The target is a thioredoxin family protein from Croceibacter: MKSIFLLVFMLSSVLIQAQQDDVWLTDYNEAQKIAREKKLPLFMYFTGSDWCKPCIKLKEDYFETSEFLNKTNDFVLLMVDRPYRLDIISEVQMEKNKALIKKYNKENTFPLMLLLDYKGKVLKDISGYSGDPRYYRAFINENS

The starting binder is a nanobody: EVQLVESGGGLVQAGGSLRLSCVASGITVETASLAWYRQPPGNERDWVATIIGSRIYYADSVKGRFTVSRDNAKNTLYLQMNSLEPEDTATYYCWDSRNNIWGQGTLVTVSS

The predicted pose of the binder on its target:
Amino acid sequence: MKSIFLLVFMLSSVLIQAQQDDVWLTDYNEAQKIAREKKLPLFMYFTGSDWCKPCIKLKEDYFETSEFLNKTNDFVLLMVDRPYRLDIISEVQMEKNKALIKKYNKENTFPLMLLLDYKGKVLKDISGYSGDPRYYRAFINENS
Amino acid sequence: EVQLVESGGGLVQAGGSLRLSCVASGITVETASLAWYRQPPGNERDWVATIIGSRIYYADSVKGRFTVSRDNAKNTLYLQMNSLEPEDTATYYCWDSRNNIWGQGTLVTVSS
């Protein structure tokens, strides 16, 4: 039983990474193409998965909830992760993400979420997380 | 090492059907973010469909005619193409966006 639990915990760590990937696209050009074709808003989320404590808390408090996950058909999601460790995302993914940070997150604010219209125009943003998910919930609900 | 190998292309008359396969190694198709793109002769690659988790997105030009599915036991992604039109003529590619790996492509020619 404990050995099965430890195996499930290790698989849960992998599944958490894969589950995050299940709703979050990681390529900007693909995300923008989908948003344009479907005429959906695009939310671009800048995070530091292995160091940004407010980012990690926001993920647990909102982005992993059924409330959020059930709404993900109404918009396109792009994850821009900038971990400190080199084994969290591929080198190719890190290069893509650094380019997006340079273009869209020049002040290096984490967390940062941008709302883009389906034509790629940045309309609104929300940054920081105080531990109250109501503001991110409102940002998603009012703009999707 | 991630590899994607497409197959199933060929010559088909307008209104016909084909099923393309993308056999993956080095990744697990069940959990991957994969896409189908196509490159018409003399043109740029164009997006066809994306599958991520349980979600599938289709380009409007193929919606209702093309269906993406997985066979997790064979680690294979499929593109079922129905009601084919001459403008569907292209080389079709499977893409793993996270690793930026493309297959070699499979040619589909739709005759009128």
């Amino acid at each position: 039983m404990k050995s099965i639990f430890l195996l499930v915990f290790m698989l849960s760590s992998v599944l958490i990474q894969a589950q995050q990937d299940d709703v979050w696209l990681t390529d900007y050009n693909e995300a923008q193409k989908i948003a344009r074709e479907k005429k959906l808003p695009l939310f671009m989320y800048f995070t530091g998965s292995d160091w940004c404590k407010p980012c990690i808390k926001l993920k647990e408090d909102y982005f992993e909830t059924s409330e959020f996950l059930n709404k993900t058909n109404d918009f396109v999601l792009l994850m821009v992760d900038r971990p400190y460790r080199l084994d969290i995302i591929s080198e190719v993914q890190m290069e893509k993400n650094k380019a997006l940070i340079k273009k869209y997150n020049k002040e290096n604010t984490f967390p940062l979420m941008l709302l883009l219209d389906y034509k790629g125009k940045v309309l609104k943003d929300i940054s920081g997380y105080s531990g109250d998910p109501r503001y991110y919930r409102a940002f998603i609900n009012e703009n999707s | 090492e991630v590899q994607l190998v497409e197959s199933g292309g060929g010559l088909v008359q307008a209104g016909g059907s084909l099923r393309l396969s993308c056999v993956a190694s080095g990744i697990t198709v069940e959990t991957a973010s994969l896409a189908w793109y196509r490159q018409p002769p003399g043109n740029e690659r164009d997006w066809v469909a994306t599958i991520i988790g349980s979600r599938i997105y289709y380009a409007d030009s193929v919606k209702g005619r093309f269906t993406v599915s997985r066979d997790n036991a064979k680690n294979t992604l499929y593109l079922q193409m129905n009601s084919l039109e001459p403008e569907d003529t292209a080389t079709y590619y499977c893409w793993d966006s996270r690793n930026n790996i493309w297959g070699q492509g499979t040619l589909v020619t739709v005759s009128s």

The site combines a helical stretch of the target, where hydrophobic I34 sits among charged E30, K33, E37 and K38, with a loop from D21 to D27 and patches around N73 and V92. Numbering is sequential along each chain, not by an antibody scheme.

Every structure here is predicted, and every change in binding is a model's estimate, with nothing measured. Each variant edits the incumbent, the best binder so far.

We begin with G53E and Y57L in CDR2 and N99H in CDR3. Y57 rests on target I34, while G53 and N99 graze target D22 and S90. Would these edits be a step backward?

Result: Yes, predicted binding worsens sharply, and the model cannot place the binder reliably. We cannot tell which edit is responsible.

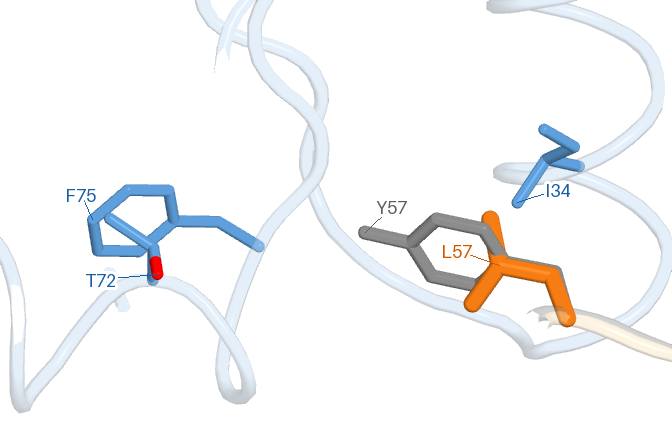
Y57L, overlaid on the incumbent's pose near target I34, T72 and F75, with the old side chain gray, the new one orange and target residues blue. These views use one predicted model apiece and draw its polar contacts as dashes; only those that persist from model to model count as bonds in the text.

S33, in CDR1, only brushes target L25 and E30. True or false: S33A would boost affinity.

Result: False; computed affinity plunges, and no dependable pose emerges. Such faint contacts do not explain the loss, though the hydroxyl may help shape the binder's loop.

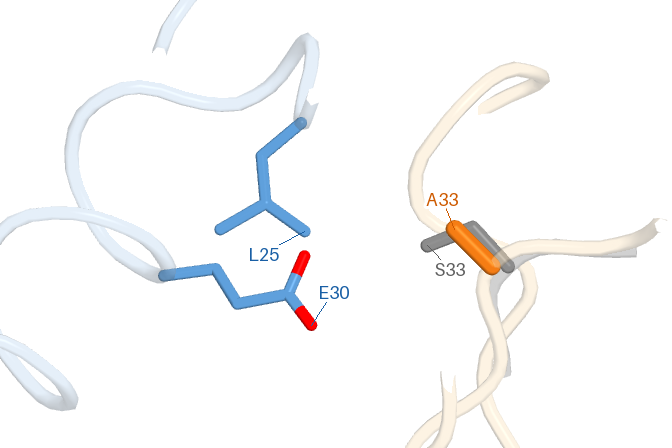
S33A beside target L25 and E30.

I52, in CDR2, lies along target D22 to L25. R98, in CDR3, hydrogen-bonds to the backbone of target D21 and W24, and also contacts T26 and S90. Would you expect I52Y with R98N to loosen the binder's hold?

Result: Yes, the modelled hold loosens greatly, leaving the pose uncertain. Altering both grips on the target's loop may be too much.

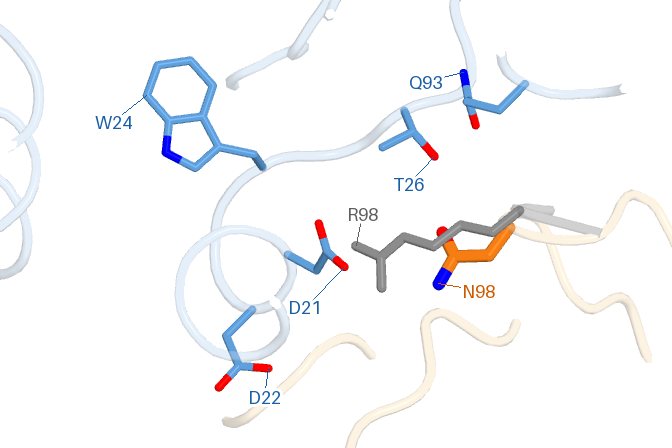
R98N, overlaid on the incumbent's pose, with target D21, D22, W24 and T26.

Next come I52P, at that same loop contact, and A59P, at a CDR2 residue that skims target E37. Would this pair set the binder back?

Result: Yes, a long way in the prediction, with no trustworthy pose. Proline restricts the backbone and removes an amide hydrogen, so either edit could distort CDR2.

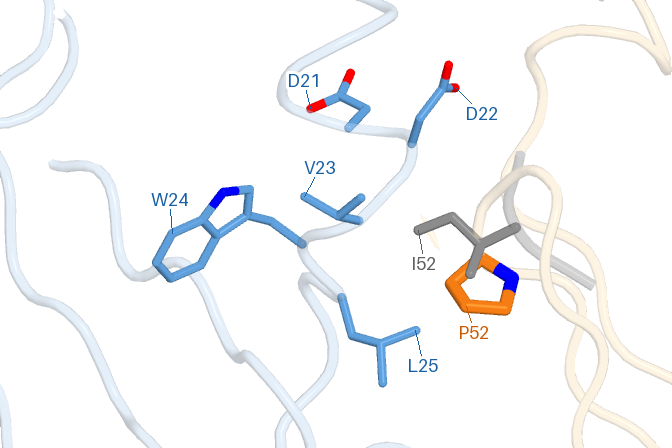
I52P, overlaid on the incumbent's pose, along target D21 to L25.

Now combine S33A, near target L25 and E30, with I52S, which shrinks the side chain lying along the target's loop. True or false: affinity would rise.

Result: False; predicted affinity falls steeply, and the binder finds no clear position. S33A does this alone, so we learn little about I52S.

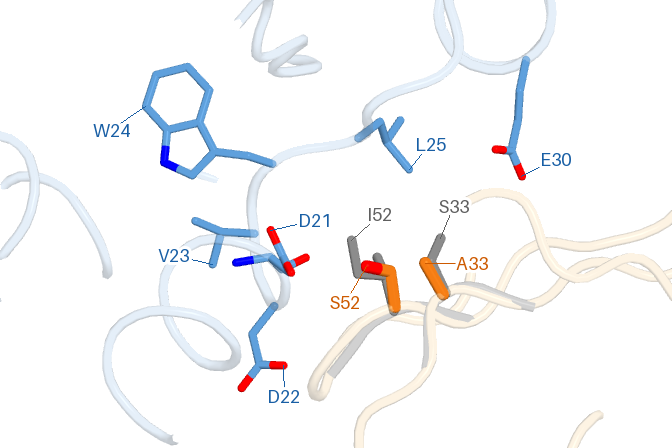
I52S and S33A, overlaid on the incumbent's pose, with target D21 to L25 and E30.

Y57A removes the ring that rests on target I34. Would you expect a looser hold?

Result: Yes, the computed hold is far looser, with no credible pose. This single edit suggests that covering I34 takes a sizeable side chain.

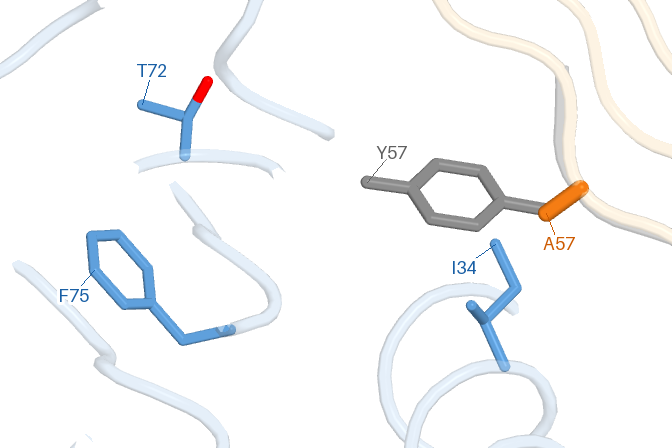
Y57A, overlaid on the incumbent's pose, facing target I34, T72 and F75.

G53Y adds bulk where glycine grazes target D22, and R98S removes the arginine bonded to the target's loop backbone. Would this be a step backward?

Result: Yes, modelled binding is much worse, and the placement is unresolved. Crowding, lost hydrogen bonds or both could be at fault.

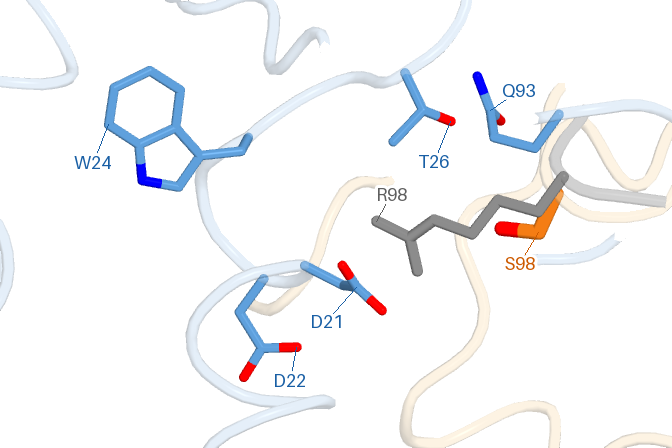
R98S, overlaid on the incumbent's pose, with target D21, D22, W24 and T26.

I52T makes the contact with target D22 to L25 smaller and more polar, while G53R adds positive charge near target D22. True or false: together they would boost affinity.

Result: False; expected affinity drops a long way, without a convincing pose. Any charge attraction apparently fails to offset lost packing or lost glycine flexibility.

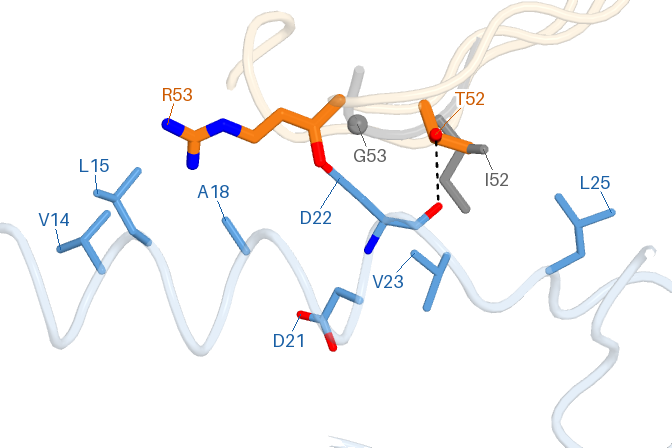
I52T and G53R with target residues including D21, D22, V23 and L25.

Consider A35K in CDR1, G53N in CDR2 and S97W in CDR3. All replace small residues with faint contacts: A35 with target E30, G53 with target D22, and S97 with target T26, D27, E30 and K96. Would you expect the hold to loosen?

Result: Yes, it is predicted to loosen severely, and no pose is secure. The larger side chains may simply lack room.

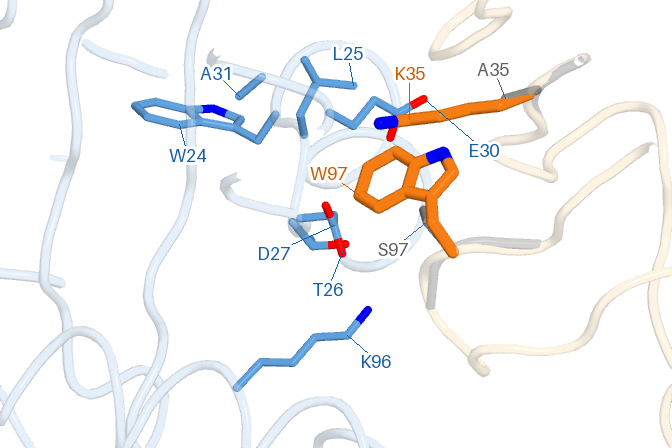
S97W and A35K, overlaid on the incumbent's pose, near target T26, D27, E30 and K96.

Take T31I and A35P in CDR1, together with Y57W. T31 brushes target A18 and D22, A35 brushes target E30, and Y57 leans on target I34. Would these edits be a step backward?

Result: No, a predicted step forward, and this variant becomes the incumbent. W57 reaches target L40 as well as I34, P35 presses on target E30, and I31 only grazes target D22. Binder S97 gains target D27, although binder D46 loses its salt bridge to target K33 and binder W95 leaves target E30. The larger ring plausibly buries more hydrophobic surface, but no edit is isolated here.

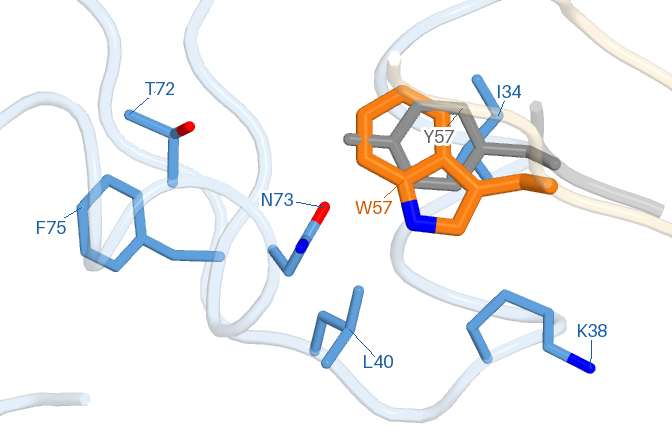
Y57W among target I34, K38, L40, T72, N73 and F75.

The binder's own E30, in CDR1, makes no lasting contact with the target. True or false: E30R would boost affinity.

Result: True, computed affinity goes up, and the incumbent now carries E30R. R30 lies against target Q19, and the salt bridge from binder D46 to target K33 returns. Trading negative for positive charge may also suit the target's acidic loop, though R30 forms no salt bridge itself.

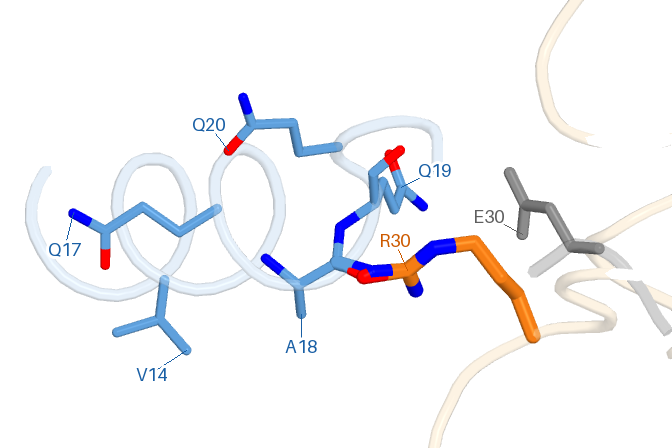
Binder edit E30R near target Q17, A18, Q19 and Q20.

P35 sits against target E30, and A59 skims target E37. Would you expect P35I with A59L to loosen the hold?

Result: Yes, drastically in the model, which cannot settle on a pose. Bulkier hydrophobic groups may fit poorly beside these glutamates.

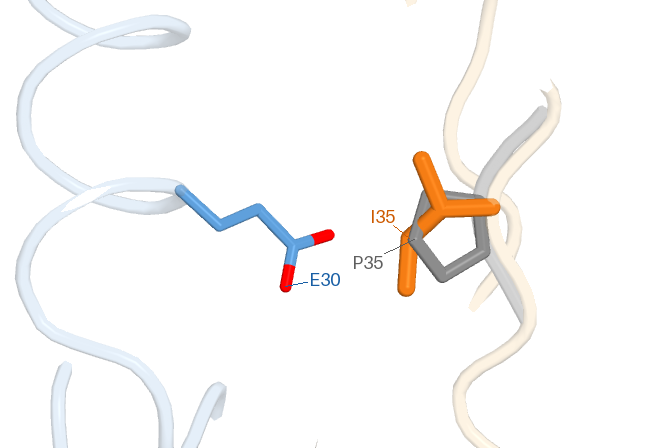
P35I beside target E30.

Now try R30K, G53R and, in CDR3, W95F. R30 contacts target Q19, G53 grazes target D21 and D22, and W95 rests on target D27. Would this trio set the binder back?

Result: Yes, predicted binding worsens greatly. R53 forms a salt bridge with target D21 and meets V23, but K30 and F95 have no stable partners. The pose shifts, and binder I52 loses target W24 and L25. An attractive new charge pair apparently cannot repay the lost packing.

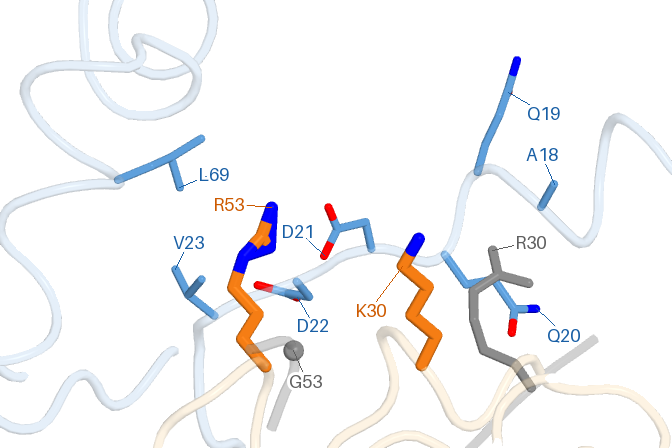
G53R and R30K with target A18 to V23.

I52M puts a flexible, unbranched side chain where isoleucine lines target D22 to L25. True or false: affinity would increase.

Result: False; modelled affinity goes down. M52 touches the same residues, while binder R55 loses target V23. Shape, and not only hydrophobicity, seems to matter here.

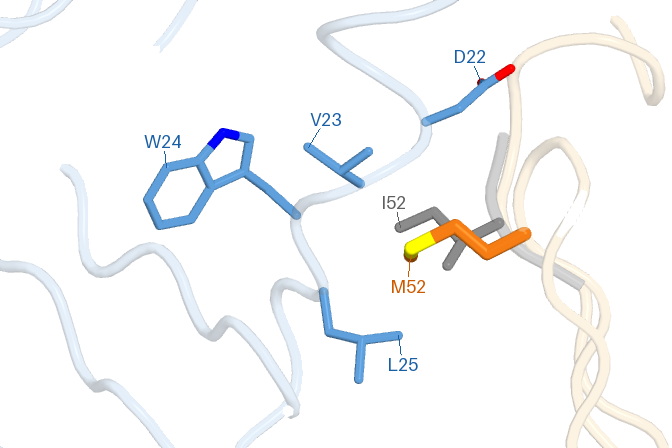
I52M along target D22, V23, W24 and L25.

R55, in CDR2, lies against target V23, T72 and N73. Would you expect R55K to loosen the hold?

Result: No, the predicted hold is about the same, and the incumbent stays. K55 keeps those partners and hydrogen-bonds to the backbone of target T72, suggesting that either long, positive side chain serves.

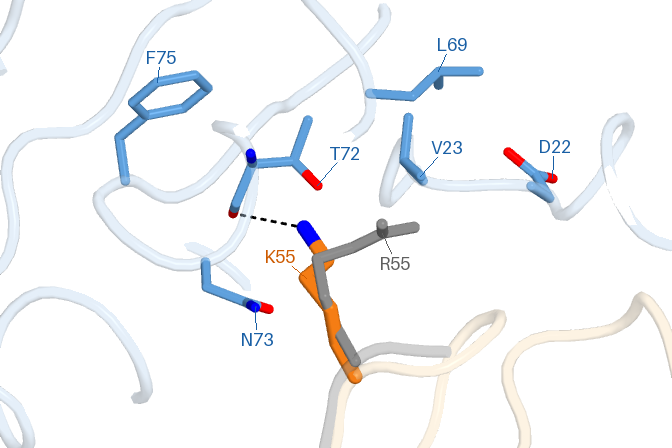
R55K near target V23, T72 and N73.

R55P shortens that same side chain, and W95Q removes the ring on target D27. Would the pair be a step backward?

Result: Yes, computed binding worsens. P55 retains only target V23, Q95 has no consistent contact, and binder D46 loses its salt bridge. Gains elsewhere, including a hydrogen bond from binder N99 to target S90, seem insufficient to compensate.

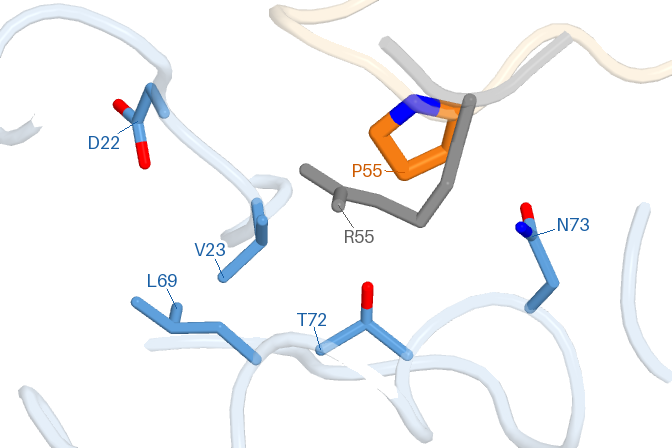
R55P with target V23, T72 and N73.

I31T and P35A restore two starting residues. In the incumbent, I31 has no regular partner and P35 presses on target E30. True or false: reverting them would boost affinity.

Result: True, predicted affinity rises, giving a new incumbent. T31 stays clear of the target and A35 only grazes target E30, but binder T50 and W95 now close against that glutamate. Binder R55 gains a hydrogen bond to target N73 while losing V23. Removing proline may let its neighbours settle, though the two edits cannot be separated.

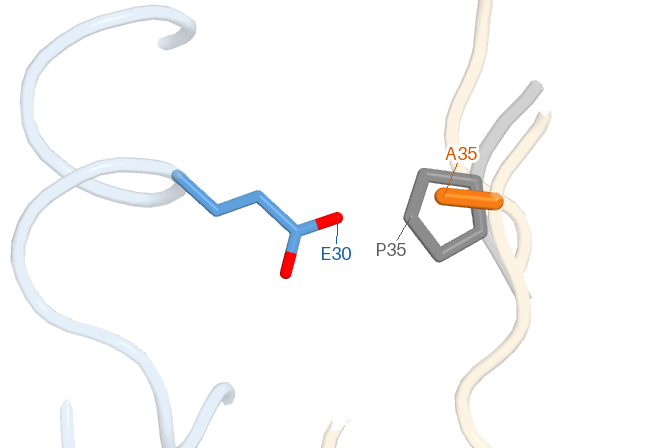
P35A beside target E30.

This variant is the best overall. It differs from the start only by E30R and Y57W, and is predicted to bind far better: EVQLVESGGGLVQAGGSLRLSCVASGITVRTASLAWYRQPPGNERDWVATIIGSRIWYADSVKGRFTVSRDNAKNTLYLQMNSLEPEDTATYYCWDSRNNIWGQGTLVTVSS

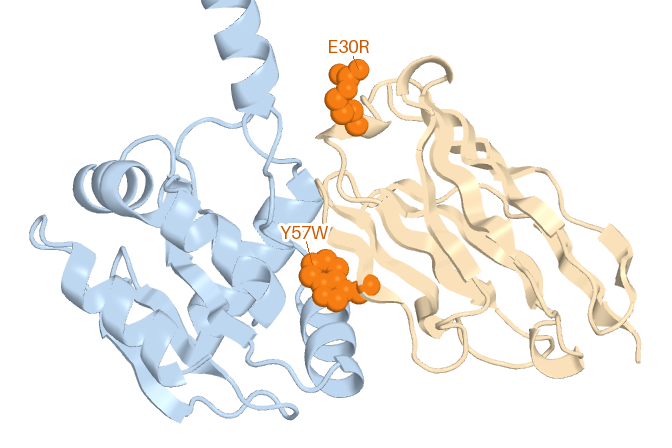
The final complex, with the target pale blue, the binder pale orange, and the E30R and Y57W side chains as orange spheres.

So what does this target want? On its helix, the predictions favor aromatic cover for I34 from binder W47 and W57. Polar partners surround that patch: binder T50 hydrogen-bonds to target E30, and binder D46 and D60 form salt bridges with target K33 and K38.

Elsewhere on the binder, they favor arginine over glutamate at 30, isoleucine at 52 beside target D22, and arginine or lysine at 55 for target T72 and N73. The best design also keeps W95 against target D27 and E30, and R98, now salt-bridged to target D22, although neither is edited alone.

The predictions argue against trimming binder position 33 or 57 to alanine. More tentatively, since the evidence comes from combined edits, they discourage prolines in CDR2 and added bulk at binder positions 35, 53 and 59.